# A nanobody against the molybdopterin synthase sulfur carrier subunit

The target is the bacterial molybdopterin synthase sulfur carrier subunit: MPRVFIPPLLRTLTGGRDIIDVAGQTVAEILVELDRQFPGIQSRLVEGDRLKPGLSVGIGTKVAARGLSSKVGPDDEVHFLPAIGGG

The starting nanobody, numbered sequentially along its chain: EVQLVESGGGLVQPGGSLRLSCAASGFTFSDLNMYWVRQAPGKGLEWVSEIMDSGYPIKYPDSVKGRFTISRDNAKNTLYLQMNSLRPEDTAVYYCAKESDDPEYLGDLYRGQGTLVTVSS

The predicted pose of the binder on its target:
């Protein structure tokens, strides 16, 4: 299963856990399943059908250009980081 | 006032090493993930490293994995980047960066002024 690294600010929603194994084949599917297990977490990461403005998703060693539509392999690590851009 | 002050940049030959430091103030350093990002001449910003608030786990892109080591000292509010086996393509301004400390603004980035690393013979 993909491993999701929970941002520190959201760990109160996951009972303090920093890493959760979550089923899914895309970032969108993983976040739906994560929210099913931990209600409210998806709304902190997603706005409409996209990641929140200023948020990027990393998959392993790459920042995923397709955001929520990005494919995730069964051994991939999923993490969130600030989008790099002007302020 | 949030401040991130990078230091340790300079001119180094290919194959050399540098250690960057970032002094952080104005926020609770130990509560946040920290990052190094860089901007090469004429290019956009690139993520270089990520370190969790506790110091683990750590993430690197393929371009630097195995050569760069991020670390943090939460007692000293300091972030580090040890850069080994430097290559000319590592030439960039390196920025220390923090995530937002407000969950409503997750994804906002604050970064310092940067420190220049030049890798050239």
């Amino acid at each position: 299963m993909p491993r999701v690294f929970i941002p520190p600010l959201l760990r109160t929603l996951t009972g303090g856990r920093d890493i959760i194994d979550v089923a899914g084949q895309t970032v969108a599917e993983i976040l739906v399943e994560l929210d099913r297990q931990f209600p409210g977490i998806q709304s902190r990461l997603v706005e409409g059908d996209r990641l929140k403005p200023g948020l990027s998703v990393g998959i392993g060693t790459k920042v995923a250009a397709r955001g929520l539509s990005s494919k995730v392999g069964p051994d991939d690590e999923v993490h969130f980081l600030p989008a790099i851009g002007g302020g | 006032e949030v401040q991130l002050v990078e230091s340790g940049g300079g001119l180094v030959q290919p194959g050399g090493s540098l250690r960057l430091s970032c002094a952080a103030s104005g926020f609770t350093f130990s509560d946040l993930n920290m990052y190094w990002v860089r901007q090469a001449p004429g290019k956009g910003l690139e993520w270089v490293s990520e370190i969790m608030d506790s110091g683990y786990p750590i993430k690197y892109p393929d371009s630097v994995k195995g050569r760069f080591t991020i670390s943090r000292d939460n007692a000293k509010n300091t972030l580090y980047l040890q850069m080994n086996s430097l290559r000319p393509e590592d030439t960039a301004v390196y920025y220390c960066a923090k995530e937002s400390d407000d969950p409503e603004y997750l994804g906002d980035l604050y970064r310092g002024q940067g420190t220049l690393v030049t890798v050239s013979s």

Every structure and binding outcome here is computed rather than measured.

## CDR3 and the neighbouring loops

Problem: Binder Gly107, in CDR3, lightly brushes target Gly54, Leu55, Pro82 and Ala83. Could glycine 107 to leucine weaken the predicted interaction?

Solution: Yes, it likely weakens it, and the starting design stays. The variant has no reliable pose, so contacts cannot explain why.

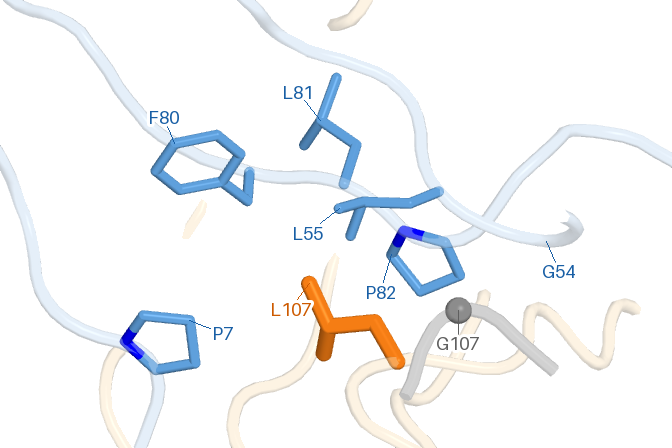
Glycine 107 to leucine, with the old residue gray, the new orange, and target residues including Gly54, Leu55 and Pro82 blue. Here and below, any dashes link polar atoms that lie close in one sampled model; the description keeps to bonds found in a majority of the models.

Problem: The adjacent binder Asp108 grazes target Gly54 and Pro82. With glycine 107 to asparagine and aspartate 108 to valine, does predicted binding go down?

Solution: Yes, it drops. The binder's placement is uncertain, and neither substitution can be blamed alone.

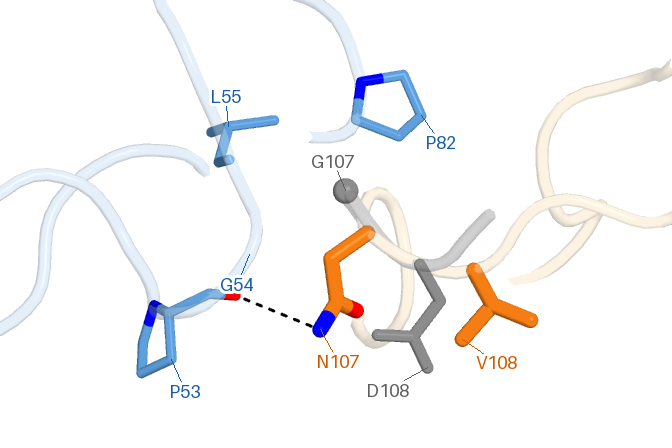
Glycine 107 to asparagine and aspartate 108 to valine, with target Gly54, Leu55 and Pro82.

Problem: Binder Met52, in CDR2, skims target Phe5, Arg11 and Asp18. Up, down or flat: where do methionine 52 to aspartate and aspartate 108 to glycine take modelled binding?

Solution: Down. No dependable pose emerges to suggest a cause.

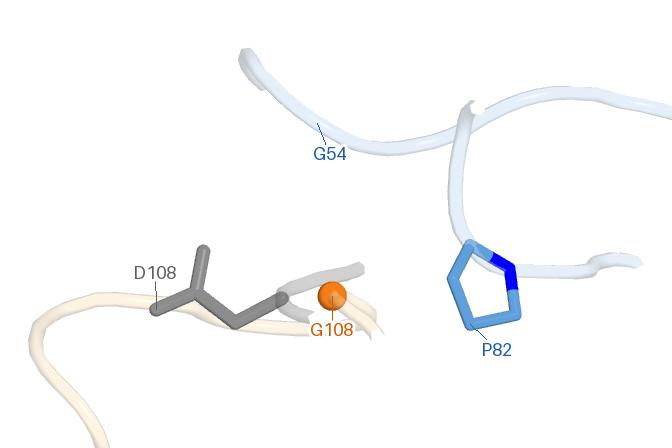
Aspartate 108 to glycine, overlaid on the earlier pose, with target Gly54 and Pro82.

Problem: Binder Asn33, in CDR1, rests against target Pro8. Do asparagine 33 to glutamine and aspartate 108 to glutamine raise, lower or preserve predicted binding?

Solution: They roughly preserve it, though the pose is unresolved. Neither is carried forward.

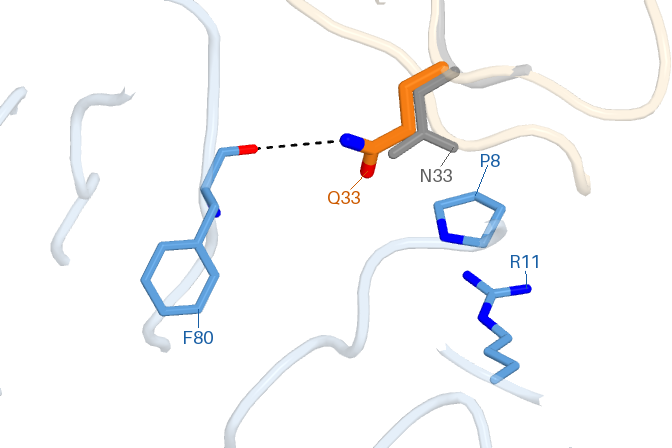
Asparagine 33 to glutamine, with target Pro8, Arg11 and Phe80.

Problem: Binder Asp53 touches target Pro8 and forms a salt bridge with target Arg11, while binder Pro57 has no lasting contact. Could aspartate 53 to glycine with proline 57 to leucine weaken the modelled interaction?

Solution: Yes, it likely does, leaving the start as the best design so far. Glycine cannot form that salt bridge, a plausible cost, but the pose is unreliable and two residues change together.

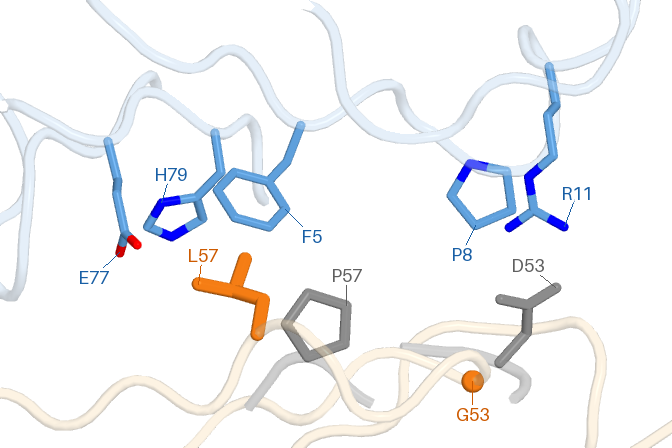
Aspartate 53 to glycine and proline 57 to leucine, with target Phe5, Pro8 and Arg11.

## The target's strands and the helix at Leu9

Problem: Binder Lys59, in CDR2, lies against His79 on a target strand. If we introduce lysine 59 to leucine, does predicted binding go down?

Solution: No, it rises sharply, making this the best design so far. Leu59 meets target Thr61, Lys62 and Val63, and binder Tyr56 gains contact with target Glu77. An uncharged, hydrophobic side chain probably sits more easily against a target loop that carries its own lysine.

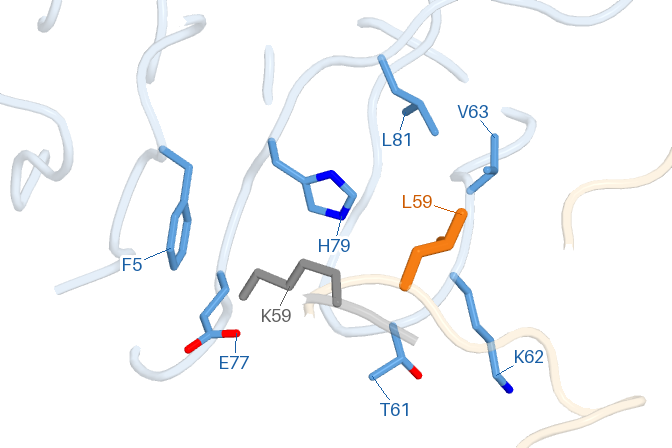
Lysine 59 to leucine, with target Thr61, Lys62, Val63 and His79.

Problem: In CDR3, binder Glu99 just reaches target Pro8 and Pro82, and binder Ser100 grazes target Leu9. Do glutamate 99 to isoleucine and serine 100 to glycine leave computed binding up, down or flat?

Solution: Up, and both are kept. Ile99 nestles against target Leu9 and Pro82, Gly100 still grazes Leu9, and binder Leu106 gains target Pro7. Replacing a charge with hydrocarbon plausibly suits this nonpolar patch, although the trial does not separate the substitutions.

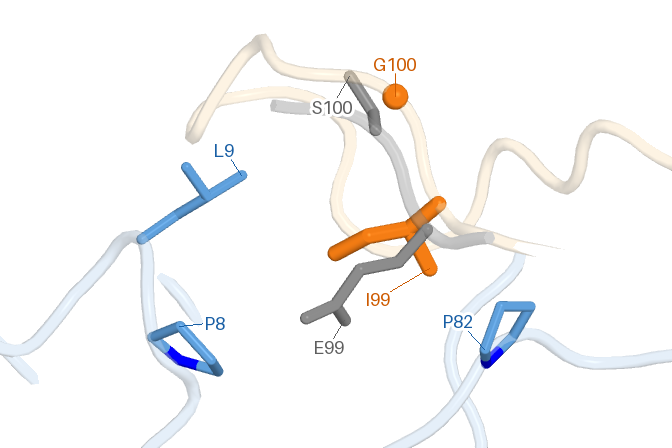
Glutamate 99 to isoleucine and serine 100 to glycine, with target Pro8, Leu9 and Pro82.

Problem: Binder Met52 now leans on target Phe5 and Asp18, while binder Pro57 still lacks a stable partner. Do methionine 52 to phenylalanine and proline 57 to serine raise, lower or preserve expected binding?

Solution: They raise it, and both join the best design so far. Phe52 contacts target Phe5 and His79, while Ser57 makes no lasting contact. Binder Ile58 gains target Gly60 and Glu77, though binder Leu59 loses target Thr61. Packing between aromatic rings may help, as may freeing the backbone from proline.

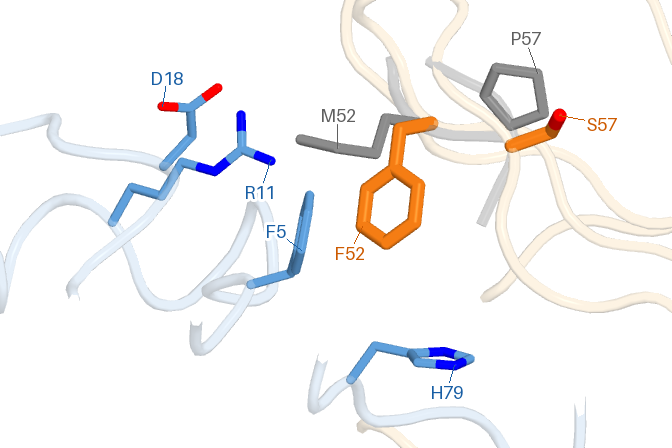
Methionine 52 to phenylalanine and proline 57 to serine, with target Phe5, Asp18 and His79.

Problem: Binder Phe52 touches target Phe5 and His79, and binder Leu59 touches target Lys62. Could phenylalanine 52 to methionine with leucine 59 to lysine weaken the predicted interaction?

Solution: Yes, likely by a lot, so neither reversal is kept. Met52 contacts target Asp18, and Lys59 meets target Phe5 and His79 and forms a salt bridge with Glu77. Binder Tyr56 loses its Phe5 contact and its hydrogen bond to Glu77, suggesting that lysine competes for the same partners.

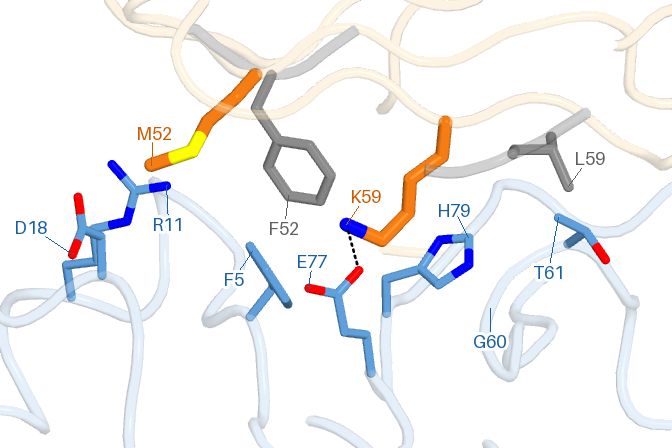
Phenylalanine 52 to methionine and leucine 59 to lysine, with target Phe5, Glu77 and His79.

## CDR2 opposite target Phe5 and Glu77

Problem: Binder Tyr56 lies against target Phe5 and Glu77 and hydrogen bonds to the latter. With tyrosine 56 to isoleucine, does modelled binding go down?

Solution: Yes, steeply. Ile56 only brushes target Asp18, and binder Glu50 and Phe52 both lose their hold on target His79. A shorter side chain without ring or hydroxyl seems unable to keep the loop seated.

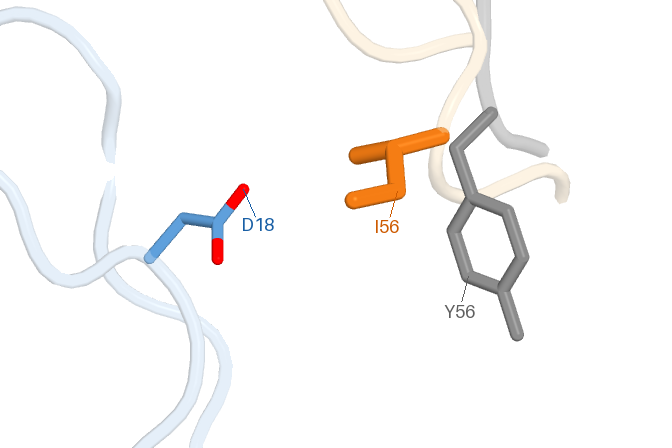
Tyrosine 56 to isoleucine, with the earlier binder overlaid on the new pose, beside target Asp18.

Problem: Binder Phe52 and Tyr56 share target Phe5. Up, down or flat: how does predicted binding respond to phenylalanine 52 to methionine with tyrosine 56 to arginine?

Solution: Far down. Met52 touches target Phe5 and Asp18, while Arg56 forms a salt bridge with Asp18 but sits near target Arg3. Repulsion between like charges and the loss of both rings may outweigh the new pairing.

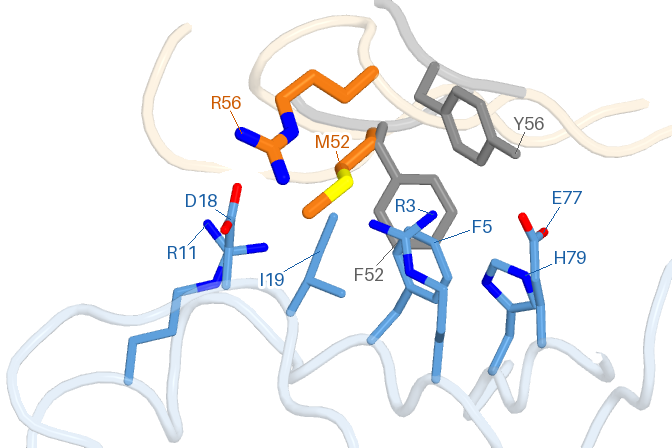
Phenylalanine 52 to methionine and tyrosine 56 to arginine, with target Arg3, Phe5 and Asp18.

Problem: Binder Tyr56 offers target Phe5 an aromatic neighbour and target Glu77 a hydrogen bond. Does tyrosine 56 to tryptophan raise, lower or preserve computed binding?

Solution: It lowers it greatly. Trp56 finds no consistent contact, and binder Glu50 and Phe52 again lose target His79. Being aromatic is apparently insufficient without tyrosine's shape and hydroxyl.

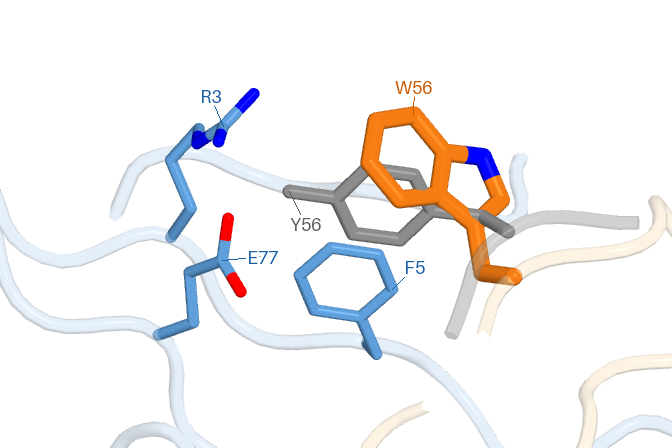
Tyrosine 56 to tryptophan, with target Arg3, Phe5 and Glu77.

Problem: Binder Phe52 spans target Phe5 and His79. Could phenylalanine 52 to tryptophan weaken the predicted interaction?

Solution: Yes, likely severely, and the best design so far stands. Trp52 retains only Phe5, and binder Ile58 loses target Gly60 and Glu77. The larger ring probably shifts the loop out of its fit.

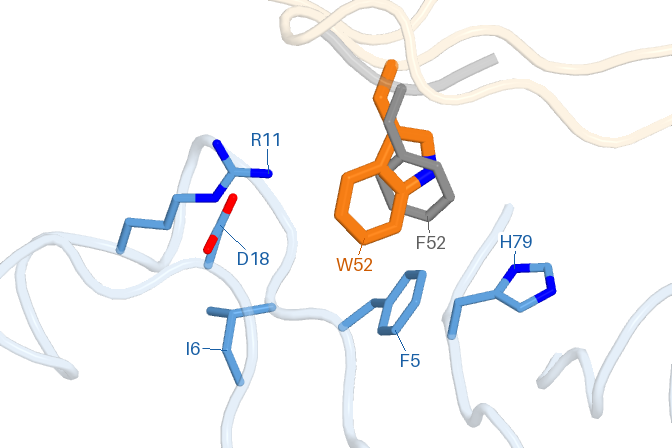
Phenylalanine 52 to tryptophan, with target Phe5, Asp18 and His79.

## Across CDR1, CDR2 and CDR3

Problem: Binder Asp31, in CDR1, makes only glancing contact with target Pro8. If we introduce aspartate 31 to glutamate, does expected binding go down?

Solution: No, it holds about steady, and the substitution is not kept. Glu31 grazes Pro8 too, so a change that preserves charge at this rim position probably matters little.

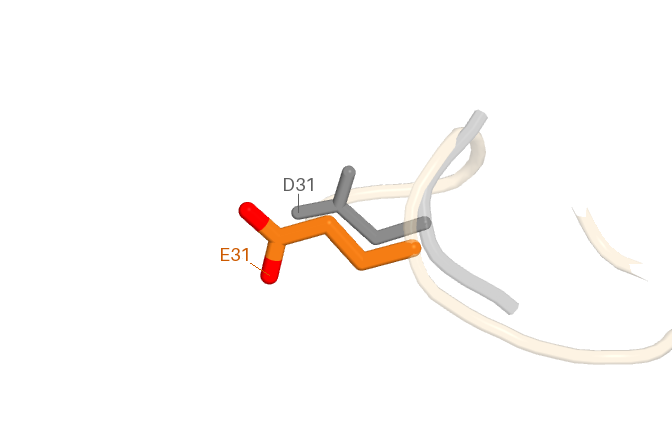
Aspartate 31 to glutamate, with no target residue near enough to draw.

Problem: Between them, binder Phe52 and Tyr56 cover target Phe5, Glu77 and His79. After phenylalanine 52 to isoleucine and tyrosine 56 to lysine, is modelled binding up, down or flat?

Solution: Down, by a wide margin. Losing both rings is a plausible cause, but there is no trustworthy pose to check.

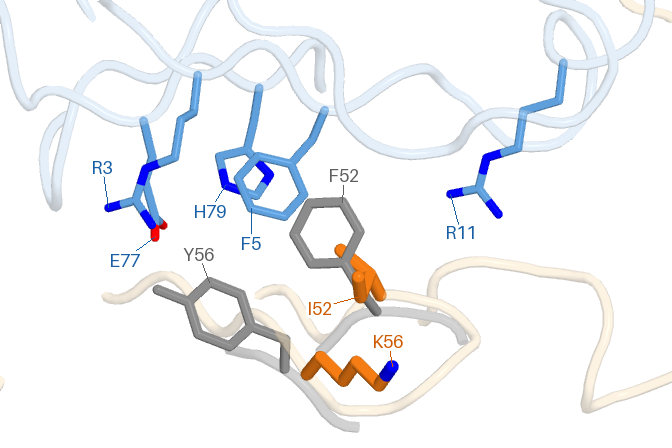
Phenylalanine 52 to isoleucine and tyrosine 56 to lysine, with target Phe5, Glu77 and His79.

Problem: Binder Ile99 rests on target Leu9 and Pro82, and binder Gly107 skims target Gly54 and Pro82. Do isoleucine 99 to aspartate and glycine 107 to leucine raise, lower or preserve predicted binding?

Solution: They lower it sharply. Asp99 merely brushes target Pro8. Leu107 reaches target Leu55, Phe80, Leu81 and Pro82, yet binder Tyr56 and Ile58 lose contacts. Charge beside a nonpolar patch may be costly, and the added bulk may tilt the binder.

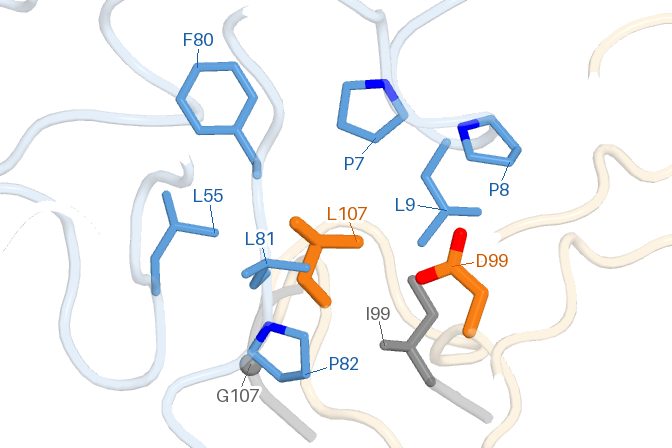
Isoleucine 99 to aspartate and glycine 107 to leucine, with target Leu9, Leu55 and Pro82.

Problem: Binder Phe52 contacts target Phe5 and His79, while binder Gly100 just reaches target Leu9. Could phenylalanine 52 to leucine with glycine 100 to aspartate weaken the computed interaction?

Solution: Yes, likely a great deal. The pose is too uncertain to show whether the lost ring or the added charge is responsible.

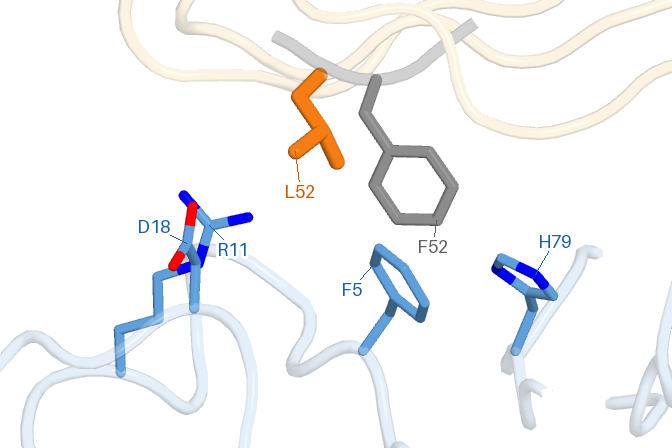
Phenylalanine 52 to leucine, with target Phe5, Arg11 and His79.

Problem: Binder Tyr56 engages target Phe5 and Glu77, and binder Asp102 grazes target Leu9. With tyrosine 56 to phenylalanine and aspartate 102 to proline, does predicted binding go down?

Solution: Yes, it drops heavily. Phe56 keeps Phe5 but not Glu77, which binder Ile58 also loses, and Pro102 has no stable contact. The missing hydroxyl would fit the other results at position 56, though proline could also distort CDR3.

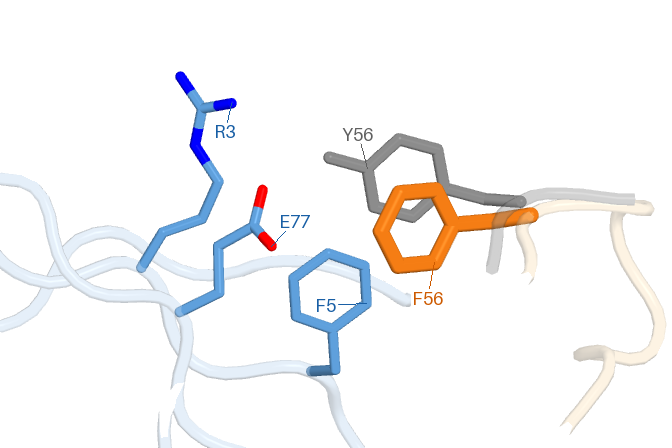
Tyrosine 56 to phenylalanine, with target Arg3, Phe5 and Glu77.

Problem: Binder Asn33 sits against target Pro8, and binder Gly107 brushes target Gly54 and Pro82. Up, down or flat: where do asparagine 33 to phenylalanine and glycine 107 to threonine take modelled binding?

Solution: Far down, so neither is kept. Phe33 retains Pro8, and Thr107 presses against target Gly54 and Leu55. These contacts do not explain the drop.

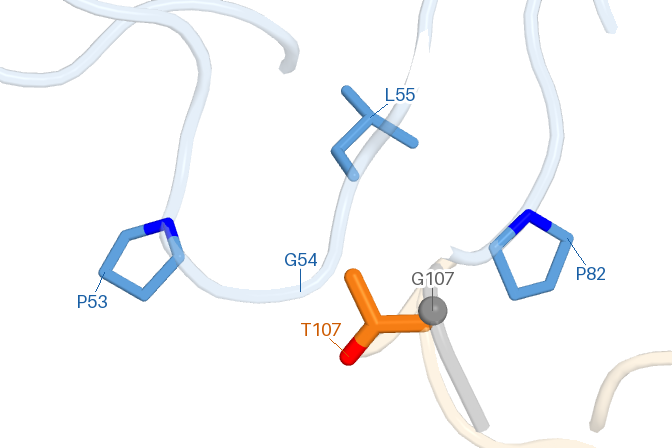
Glycine 107 to threonine, with target Gly54, Leu55 and Pro82.

## The whole interface

The overall best design is predicted to bind far better than the start, with a confidently modelled interface. It carries methionine 52 to phenylalanine, proline 57 to serine, lysine 59 to leucine, glutamate 99 to isoleucine and serine 100 to glycine.

Its sequence: EVQLVESGGGLVQPGGSLRLSCAASGFTFSDLNMYWVRQAPGKGLEWVSEIFDSGYSILYPDSVKGRFTISRDNAKNTLYLQMNSLRPEDTAVYYCAKIGDDPEYLGDLYRGQGTLVTVSS

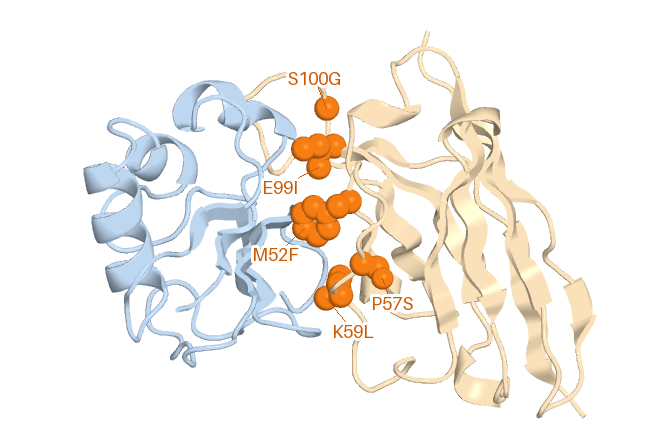
The final complex, with the target pale blue, the binder pale orange and side chains that differ from the start as orange spheres.

The predictions favor an aromatic and hydrophobic CDR2 against the target's strands at Phe5, Glu77 and His79. That means phenylalanine at binder position 52, tyrosine with its hydrogen bond at 56, and Ile58 alongside. Leucine at binder position 59, against target Lys62, is the one gain traced to a single substitution.

In CDR3, they favor nonpolar side chains, with binder Ile99, Leu106 and Leu109 covering target Leu9, Leu10 and Pro82. Binder Tyr35, Leu45 and Trp47 extend that surface over target Leu81, Pro82 and Ile84. Binder Glu50, Asp53 and Asp62 add polar links to target His79, Arg11 and Lys62 respectively, though none is tested alone.

The predictions disfavor tryptophan at binder position 52 or 56, and every tested variant that gives up Phe52 or Tyr56 or replaces Gly107. Paired substitutions also caution against acidic residues at binder positions 99 and 100. Above all, they argue against adding a local contact or salt bridge at the expense of CDR2's fit on the target's strands.